# Tuning an antibody against a Devosia DUF427 protein

The surface this antibody covered on its target, a DUF427 domain-containing protein from Devosia, centred on short helical turns flanked by strands and loops. It mixed acidic and basic side chains with exposed methionine, leucine and tyrosine. The binder was an antibody Fv, the paired variable domains of a heavy chain (HC) and a light chain (LC).

Target sequence: MQPHSKTSDFTIAPVEGRVHIVVDDAQIIDSRRALRLERPGAPARIYVPMEDIRSDLLLATDERRQTELGEVHLYTVRTATATVENAAEYVSEPAPGVETLRDHVHFLDDKARCEISPV

Starting design: VH: EVQLVESGAEVKKPGASVKVSCKASGYTFTEHNIHWVRQAPGQRLEWMGWIMHFLDLSKYSQKFQDRVTITRDTSASTAYMELSSLRSEDTAIYYCARQTVIPSRRRPGTYVSVLDYWGQGTLVTVSS VL: QSALTQPASVSGSPGQSITISCTGTSSDVEDFDEVSWFQQHPGKAPKLMLYDVSERPSGVSSRFSGSKSGNTASLTISGLQAEDEADYYCSSNLEGNRFVFGGGTKLTVL

Structure prediction before any mutation:
Amino acid sequence: MQPHSKTSDFTIAPVEGRVHIVVDDAQIIDSRRALRLERPGAPARIYVPMEDIRSDLLLATDERRQTELGEVHLYTVRTATATVENAAEYVSEPAPGVETLRDHVHFLDDKARCEISPV
Amino acid sequence: EVQLVESGAEVKKPGASVKVSCKASGYTFTEHNIHWVRQAPGQRLEWMGWIMHFLDLSKYSQKFQDRVTITRDTSASTAYMELSSLRSEDTAIYYCARQTVIPSRRRPGTYVSVLDYWGQGTLVTVSS
Amino acid sequence: QSALTQPASVSGSPGQSITISCTGTSSDVEDFDEVSWFQQHPGKAPKLMLYDVSERPSGVSSRFSGSKSGNTASLTISGLQAEDEADYYCSSNLEGNRFVFGGGTKLTVL
């Protein structure tokens, strides 16, 4: 009997509905293909495909981090009215068990508002 | 002045590959996505795919997924589209186009995406 | 997979107004919200004439106007001129980055 690993505790499922991401009053994403990541003892996280983002609003940073989900790159959001540094984590090299998060982005809760609307 | 200058016309045989370049000037290349759109003689515009301005992340229409590769060289401010296993029906003009994201006046707080500048087009002729 | 439907052709005389329609499928109403229009003369690249339904880029004549009702968008050209003879394409996009085009409308100025 193997103990649970961190990745084996994750569940990933499609979000039912549309996901809007708002950064400083600007809606930068409208996606029907978001994923919900859940694990015991932590709030759910919403991941959207990078390709669903109005990517002209994203600025790559030099910061890469190794996390329990694999390697992430940090991104800054620049809207017409604001720059919000290190607002998003892009999953470039997912860890085993969370491969479906490849090329998905999570916006940090203290920097963005995630709104989910039923279909 | 924003300009997208594409490589010259190509004549290819069936089964070959073609790589079209799109050199950008007059703006910061790494701030705008590049799309590729083709048009066969007398036919509609057909979206092929795009590449992100800051990643080697490209996405393609389902029709071209198995044969198209879109890349970029940031140091040369140039995007590329390569189409493999050419057939006679691939005879078309191939355009690159710049994406710009603009705040919406109709829906304040939202953005819209536009293809605001286009290359002159590259004729690719596939003949036996 | 949304198809954008345009009439194949439209004609008008100099000085008249004409309207070209663009209809999205009902399943794509939200995806049909960002409508652009392109003018293409023979042998030339498409030129952006309108975006976000009705906004004109700098340098585009105010004779070109746009509107949308439900899932049908319209391009109206007033004071029709010979140089308006061209193909016109509507477009929309899904999730902000994937573009789809209508089949095009050939405008003939008689």

All structures and binding effects here were computed, and none was measured. In each round, a script applied mutations to the baseline, the best design so far. Antibody residues carry an HC or LC label, and unlabelled residues belong to the target. Numbering runs sequentially along each chain rather than following an antibody scheme.

Round 1. LC E34D+N97D altered a glutamate that formed a salt bridge with R54 and an asparagine that hydrogen-bonded to the backbone of E51 and I53. The predicted effect was strongly negative, so the starting design remained the baseline. The model could not place the variant reliably, leaving no new contacts to inspect. The shorter LC D34 may have struggled to reach R54, while LC D97 lacked the side-chain amide that can donate hydrogen bonds to backbone carbonyls.

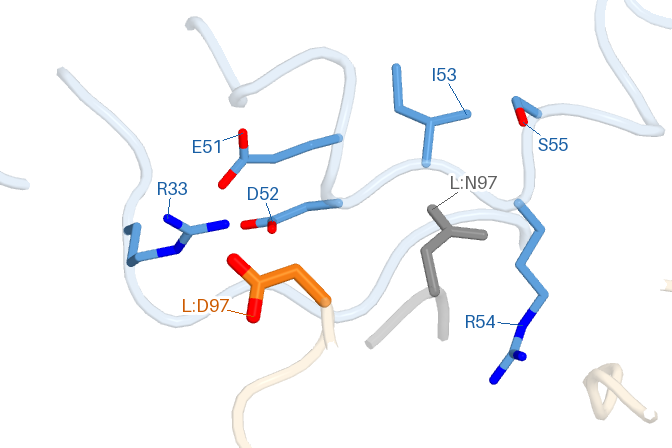
LC N97D, overlaid on the earlier pose near E51, D52 and I53, with the old side chain gray, the new one orange and target residues blue. Here and below, any dashes link polar atoms that lie close in one sampled model; a bond that most other predictions lack is treated as absent in the text.

Round 2. HC L55I+Y111W replaced a leucine resting against M50 and Y90, and a tyrosine that touched A26 and L57 and hydrogen-bonded to R54 and the A80 backbone. The result was a large predicted loss, and both mutations were dropped. The isoleucine kept its neighbours and added Y75. The tryptophan retained its backbone bond to R54 but lost A26 and A80, which suggests that the tyrosine hydroxyl mattered, although neither mutation was tested alone.

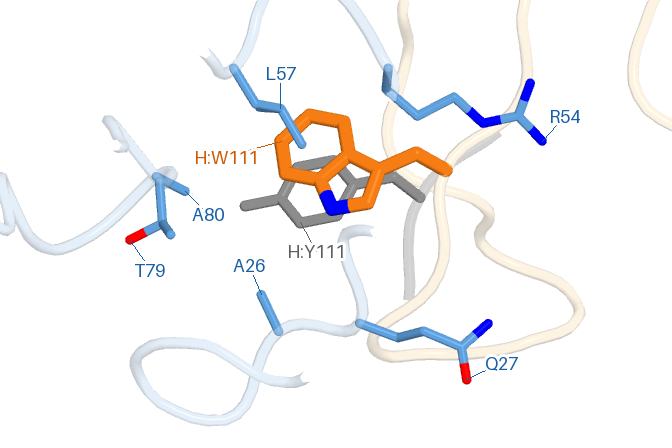
HC Y111W beside target residues A26, R54, L57 and A80.

Round 3. LC N93T+L94I+E95Q changed two residues with no lasting target contact and a glutamate pressed against D52. By the model, this variant was more likely to bind, and it became the baseline. LC T93 and LC I94 still made no steady contact, while LC Q95 brushed D30, S31, R32 and D52. Glutamine is about the size of glutamate but neutral, so relief of repulsion from D52 is a plausible reason, though the credit belongs to the three mutations together.

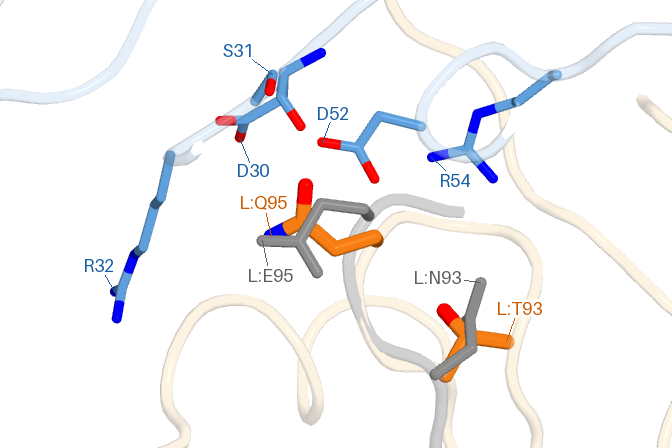
LC E95Q and LC N93T with target residues D30, S31, R32, D52 and R54.

Round 4. HC S113R + LC S27A removed two serines, the first hydrogen-bonded to R54 and the second without a steady partner. The predicted effect was negative, and the baseline held. HC R113 lay against R54, putting two positive charges together where there had been a hydrogen bond. That probably outweighed a new backbone bond from LC G96 to D52.

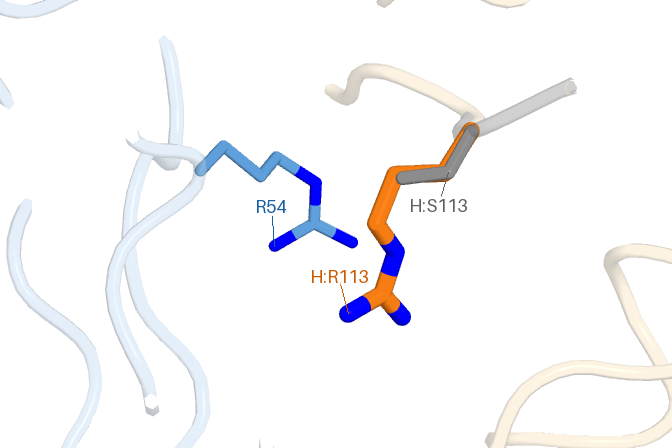
HC S113R next to target residue R54.

Round 5. HC H32K + LC V29I exchanged a histidine that only grazed D56 and a valine with no regular target contact. The pair brought a predicted gain and was carried forward. HC K32 formed a salt bridge with D56, while LC I29 gained no partner. The lysine seems the likelier contributor, since it is longer than histidine and more reliably positive.

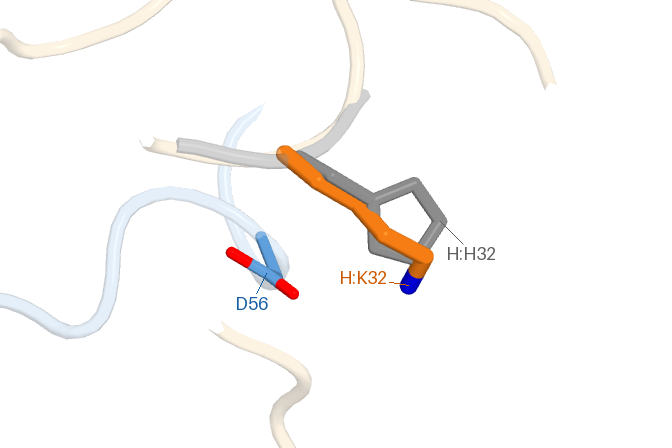
HC H32K next to target residue D56.

Round 6. HC S113E + LC Q95G changed the serine bonded to R54 and the glutamine, which in this baseline rested against D52. The variant was far less likely to bind, by the model, and was discarded. HC E113 made a salt bridge with R54, but LC G95 hardly reached the target. A baseline salt bridge between LC R98 and E51 vanished, as did packing of HC M52 with S55 and HC V101 with L57. These scattered losses may have cost more than the new charge pair supplied.

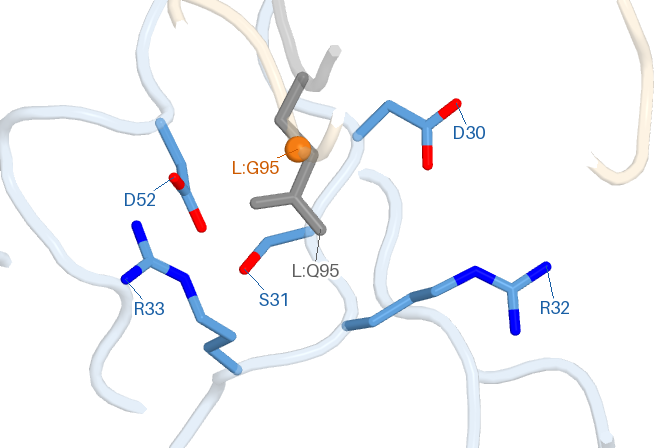
LC Q95G near target residues D30, R32, R33 and D52.

Round 7. HC M52S+F54L swapped two residues that both contacted M50 and S55, with the phenylalanine also reaching L58 and Y75. A predicted loss followed, leaving the baseline unchanged. HC S52 merely skimmed S55, and HC L54 kept the old contacts except M50. HC L55 lost M50 as well, so weaker hydrophobic cover over that methionine is a likely explanation.

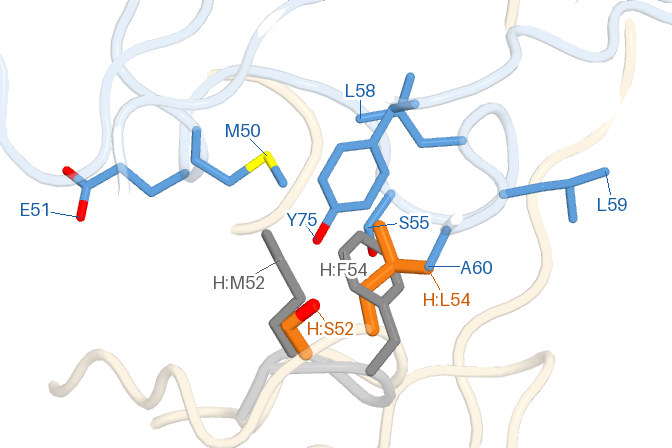
HC M52S+F54L among target residues M50, S55, L58 and Y75.

Round 8. HC F54L+Q99F + LC Q95E changed the same phenylalanine, a glutamine at the edge of D56, and the glutamine against D52. The predicted effect was strongly negative, and none was kept. HC F99 settled against D56, but HC L54 made only glancing contact with L58 and A60. LC E95 paired with R33 while bringing negative charge back beside D52, and the LC R98 bridge to E51 disappeared. Both lost packing and repulsion could have contributed.

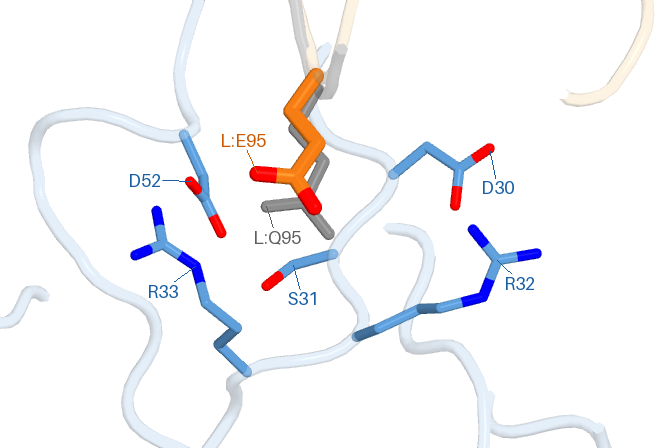
LC Q95E with target residues D30, R32, R33 and D52.

Round 9. HC L57K+S113G + LC R98K replaced a leucine on M50, the serine bonded to R54, and the arginine paired with E51. The model rated the variant less likely to bind, so the baseline stood. HC K57 found a salt bridge with D103, but HC G113 scarcely met R54, LC K98 had no steady partner, and HC M52 shifted from M50 and S55 to E51. Keeping a positive charge at LC position 98 was apparently not enough to hold E51 in this combination.

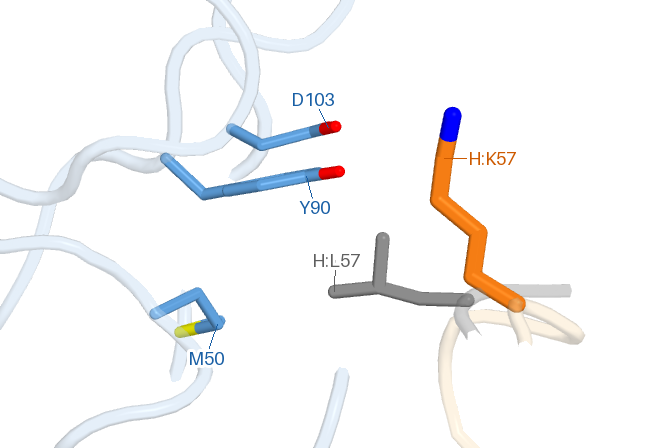
HC L57K beside target residues M50, Y90 and D103.

Round 10. HC M52N + LC R98Y altered the methionine lying on M50 and S55 and the arginine bridging to E51. This produced a large predicted loss and was set aside. HC N52 barely reached its neighbours, and LC Y98 offered E51 a neutral hydrogen bond. The shorter, polar asparagine probably covered M50 poorly, while tyrosine could not supply arginine's charge.

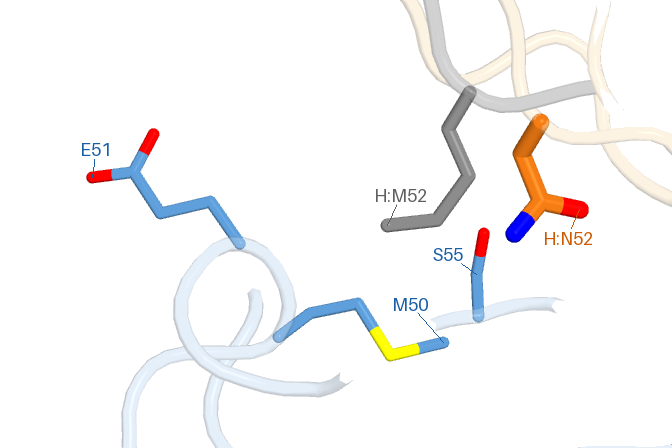
HC M52N near target residues M50, E51 and S55.

Round 11. HC G109I+T110H changed a glycine whose backbone bonded to that of Q27 and a threonine resting on the same residue. The predicted effect was roughly neutral, and the baseline was retained. HC I109 preserved the backbone bond and added packing against D25 and Q27, whereas HC H110 only brushed Q27. The added and lost contacts may have cancelled out.

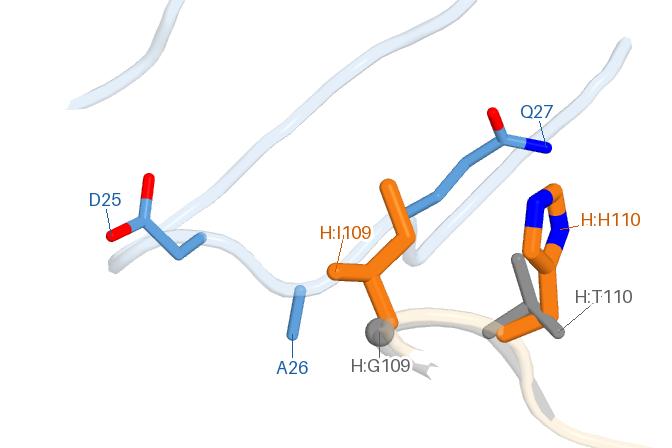
HC G109I+T110H alongside target residues D25, A26 and Q27.

Round 12. HC E31L+L57Y+S113D replaced a glutamate that by now only grazed D56, the leucine on M50, and the serine bonded to R54. Binding became much less likely, by the model, and the mutations were dropped. HC L31 remained peripheral, HC Y57 hydrogen-bonded to E51, and HC D113 formed a salt bridge with R54. However, neither HC L55 nor HC Y57 packed against M50, and LC R98 lost its bridge to E51. New polar contacts again seemed unable to repay those losses.

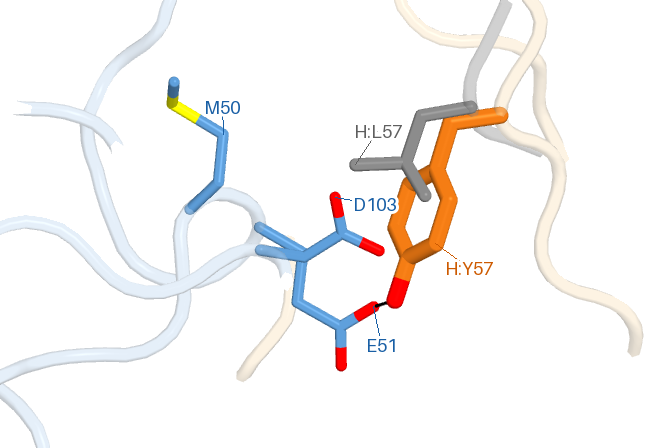
HC L57Y with target residues M50, E51 and D103.

Round 13. HC K32H + LC T93N+Q95E restored three starting residues in place of the lysine paired with D56, a threonine without a steady partner, and the glutamine on D52. The outcome was a predicted loss, so the baseline stayed. HC H32 and LC N93 made only faint contact with D56 and R54, respectively. LC E95 bridged to R33 but sat near the like-charged D52, and LC R98 lost its bridge to E51. This fitted the charge explanations for rounds 3 and 5 without separating them.

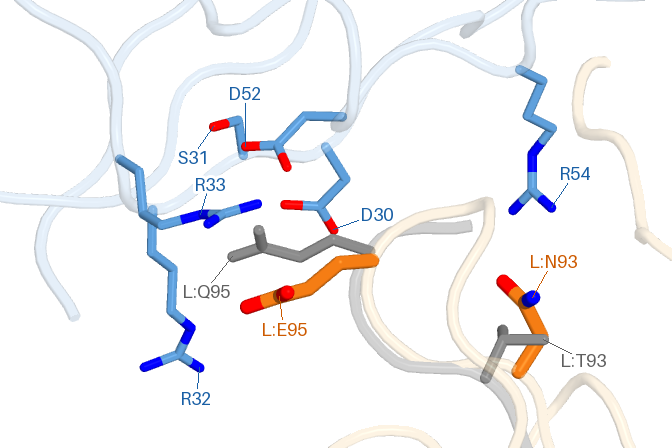
LC T93N+Q95E near target residues R32, R33, D52 and R54.

Round 14. HC L57R+Y111G + LC E30S changed the leucine on M50, the tyrosine contacting R54, L57, T79 and A80, and a glutamate paired with R32. The predicted effect was strongly negative, and the variant was discarded. No dependable pose emerged, so contacts could not explain the result directly. Removing an aromatic ring, a hydrophobic contact and a salt bridge at once may have left too little to position the antibody.

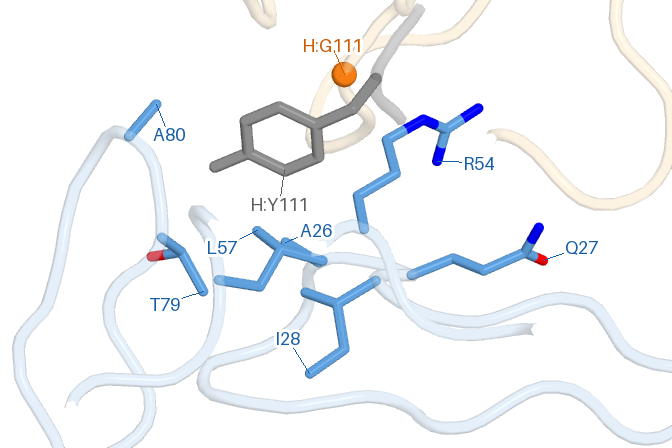
HC Y111G with target residues A26, R54, L57, T79 and A80.

The best design was the baseline set in round 5, carrying HC H32K + LC V29I+N93T+L94I+E95Q. By the model, it was far more likely to bind than the starting design, and its interface was predicted with confidence.

Final design: VH: EVQLVESGAEVKKPGASVKVSCKASGYTFTEKNIHWVRQAPGQRLEWMGWIMHFLDLSKYSQKFQDRVTITRDTSASTAYMELSSLRSEDTAIYYCARQTVIPSRRRPGTYVSVLDYWGQGTLVTVSS VL: QSALTQPASVSGSPGQSITISCTGTSSDIEDFDEVSWFQQHPGKAPKLMLYDVSERPSGVSSRFSGSKSGNTASLTISGLQAEDEADYYCSSTIQGNRFVFGGGTKLTVL

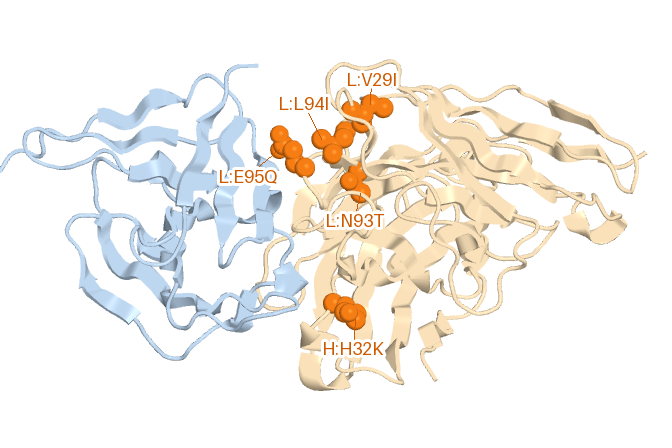
The whole final complex, with the target pale blue, the antibody pale orange and side chains that differ from the start as orange spheres.

Because mutations always came in groups, what this target wants at any one position is an inference. The predictions favored a positive side chain at HC 32 facing D56 and a neutral glutamine at LC 95 beside D52. They also favored keeping the hydrophobic cluster of HC M52, HC F54, HC L55 and HC L57 around M50, along with HC Y111 reaching the A80 backbone. In the preferred design, LC R98 and HC K59 paired with E51, the LC N97 amide met the target backbone, and R54 was held by LC E34 and the small hydroxyl side chain of HC S113.

The predictions argued against like charges beside D52 or R54, smaller or more polar residues around M50, and trading established contacts for new salt bridges. Every variant that replaced HC S113 or broke the LC R98 bridge to E51 was a predicted loss, even when it gained a charge pair.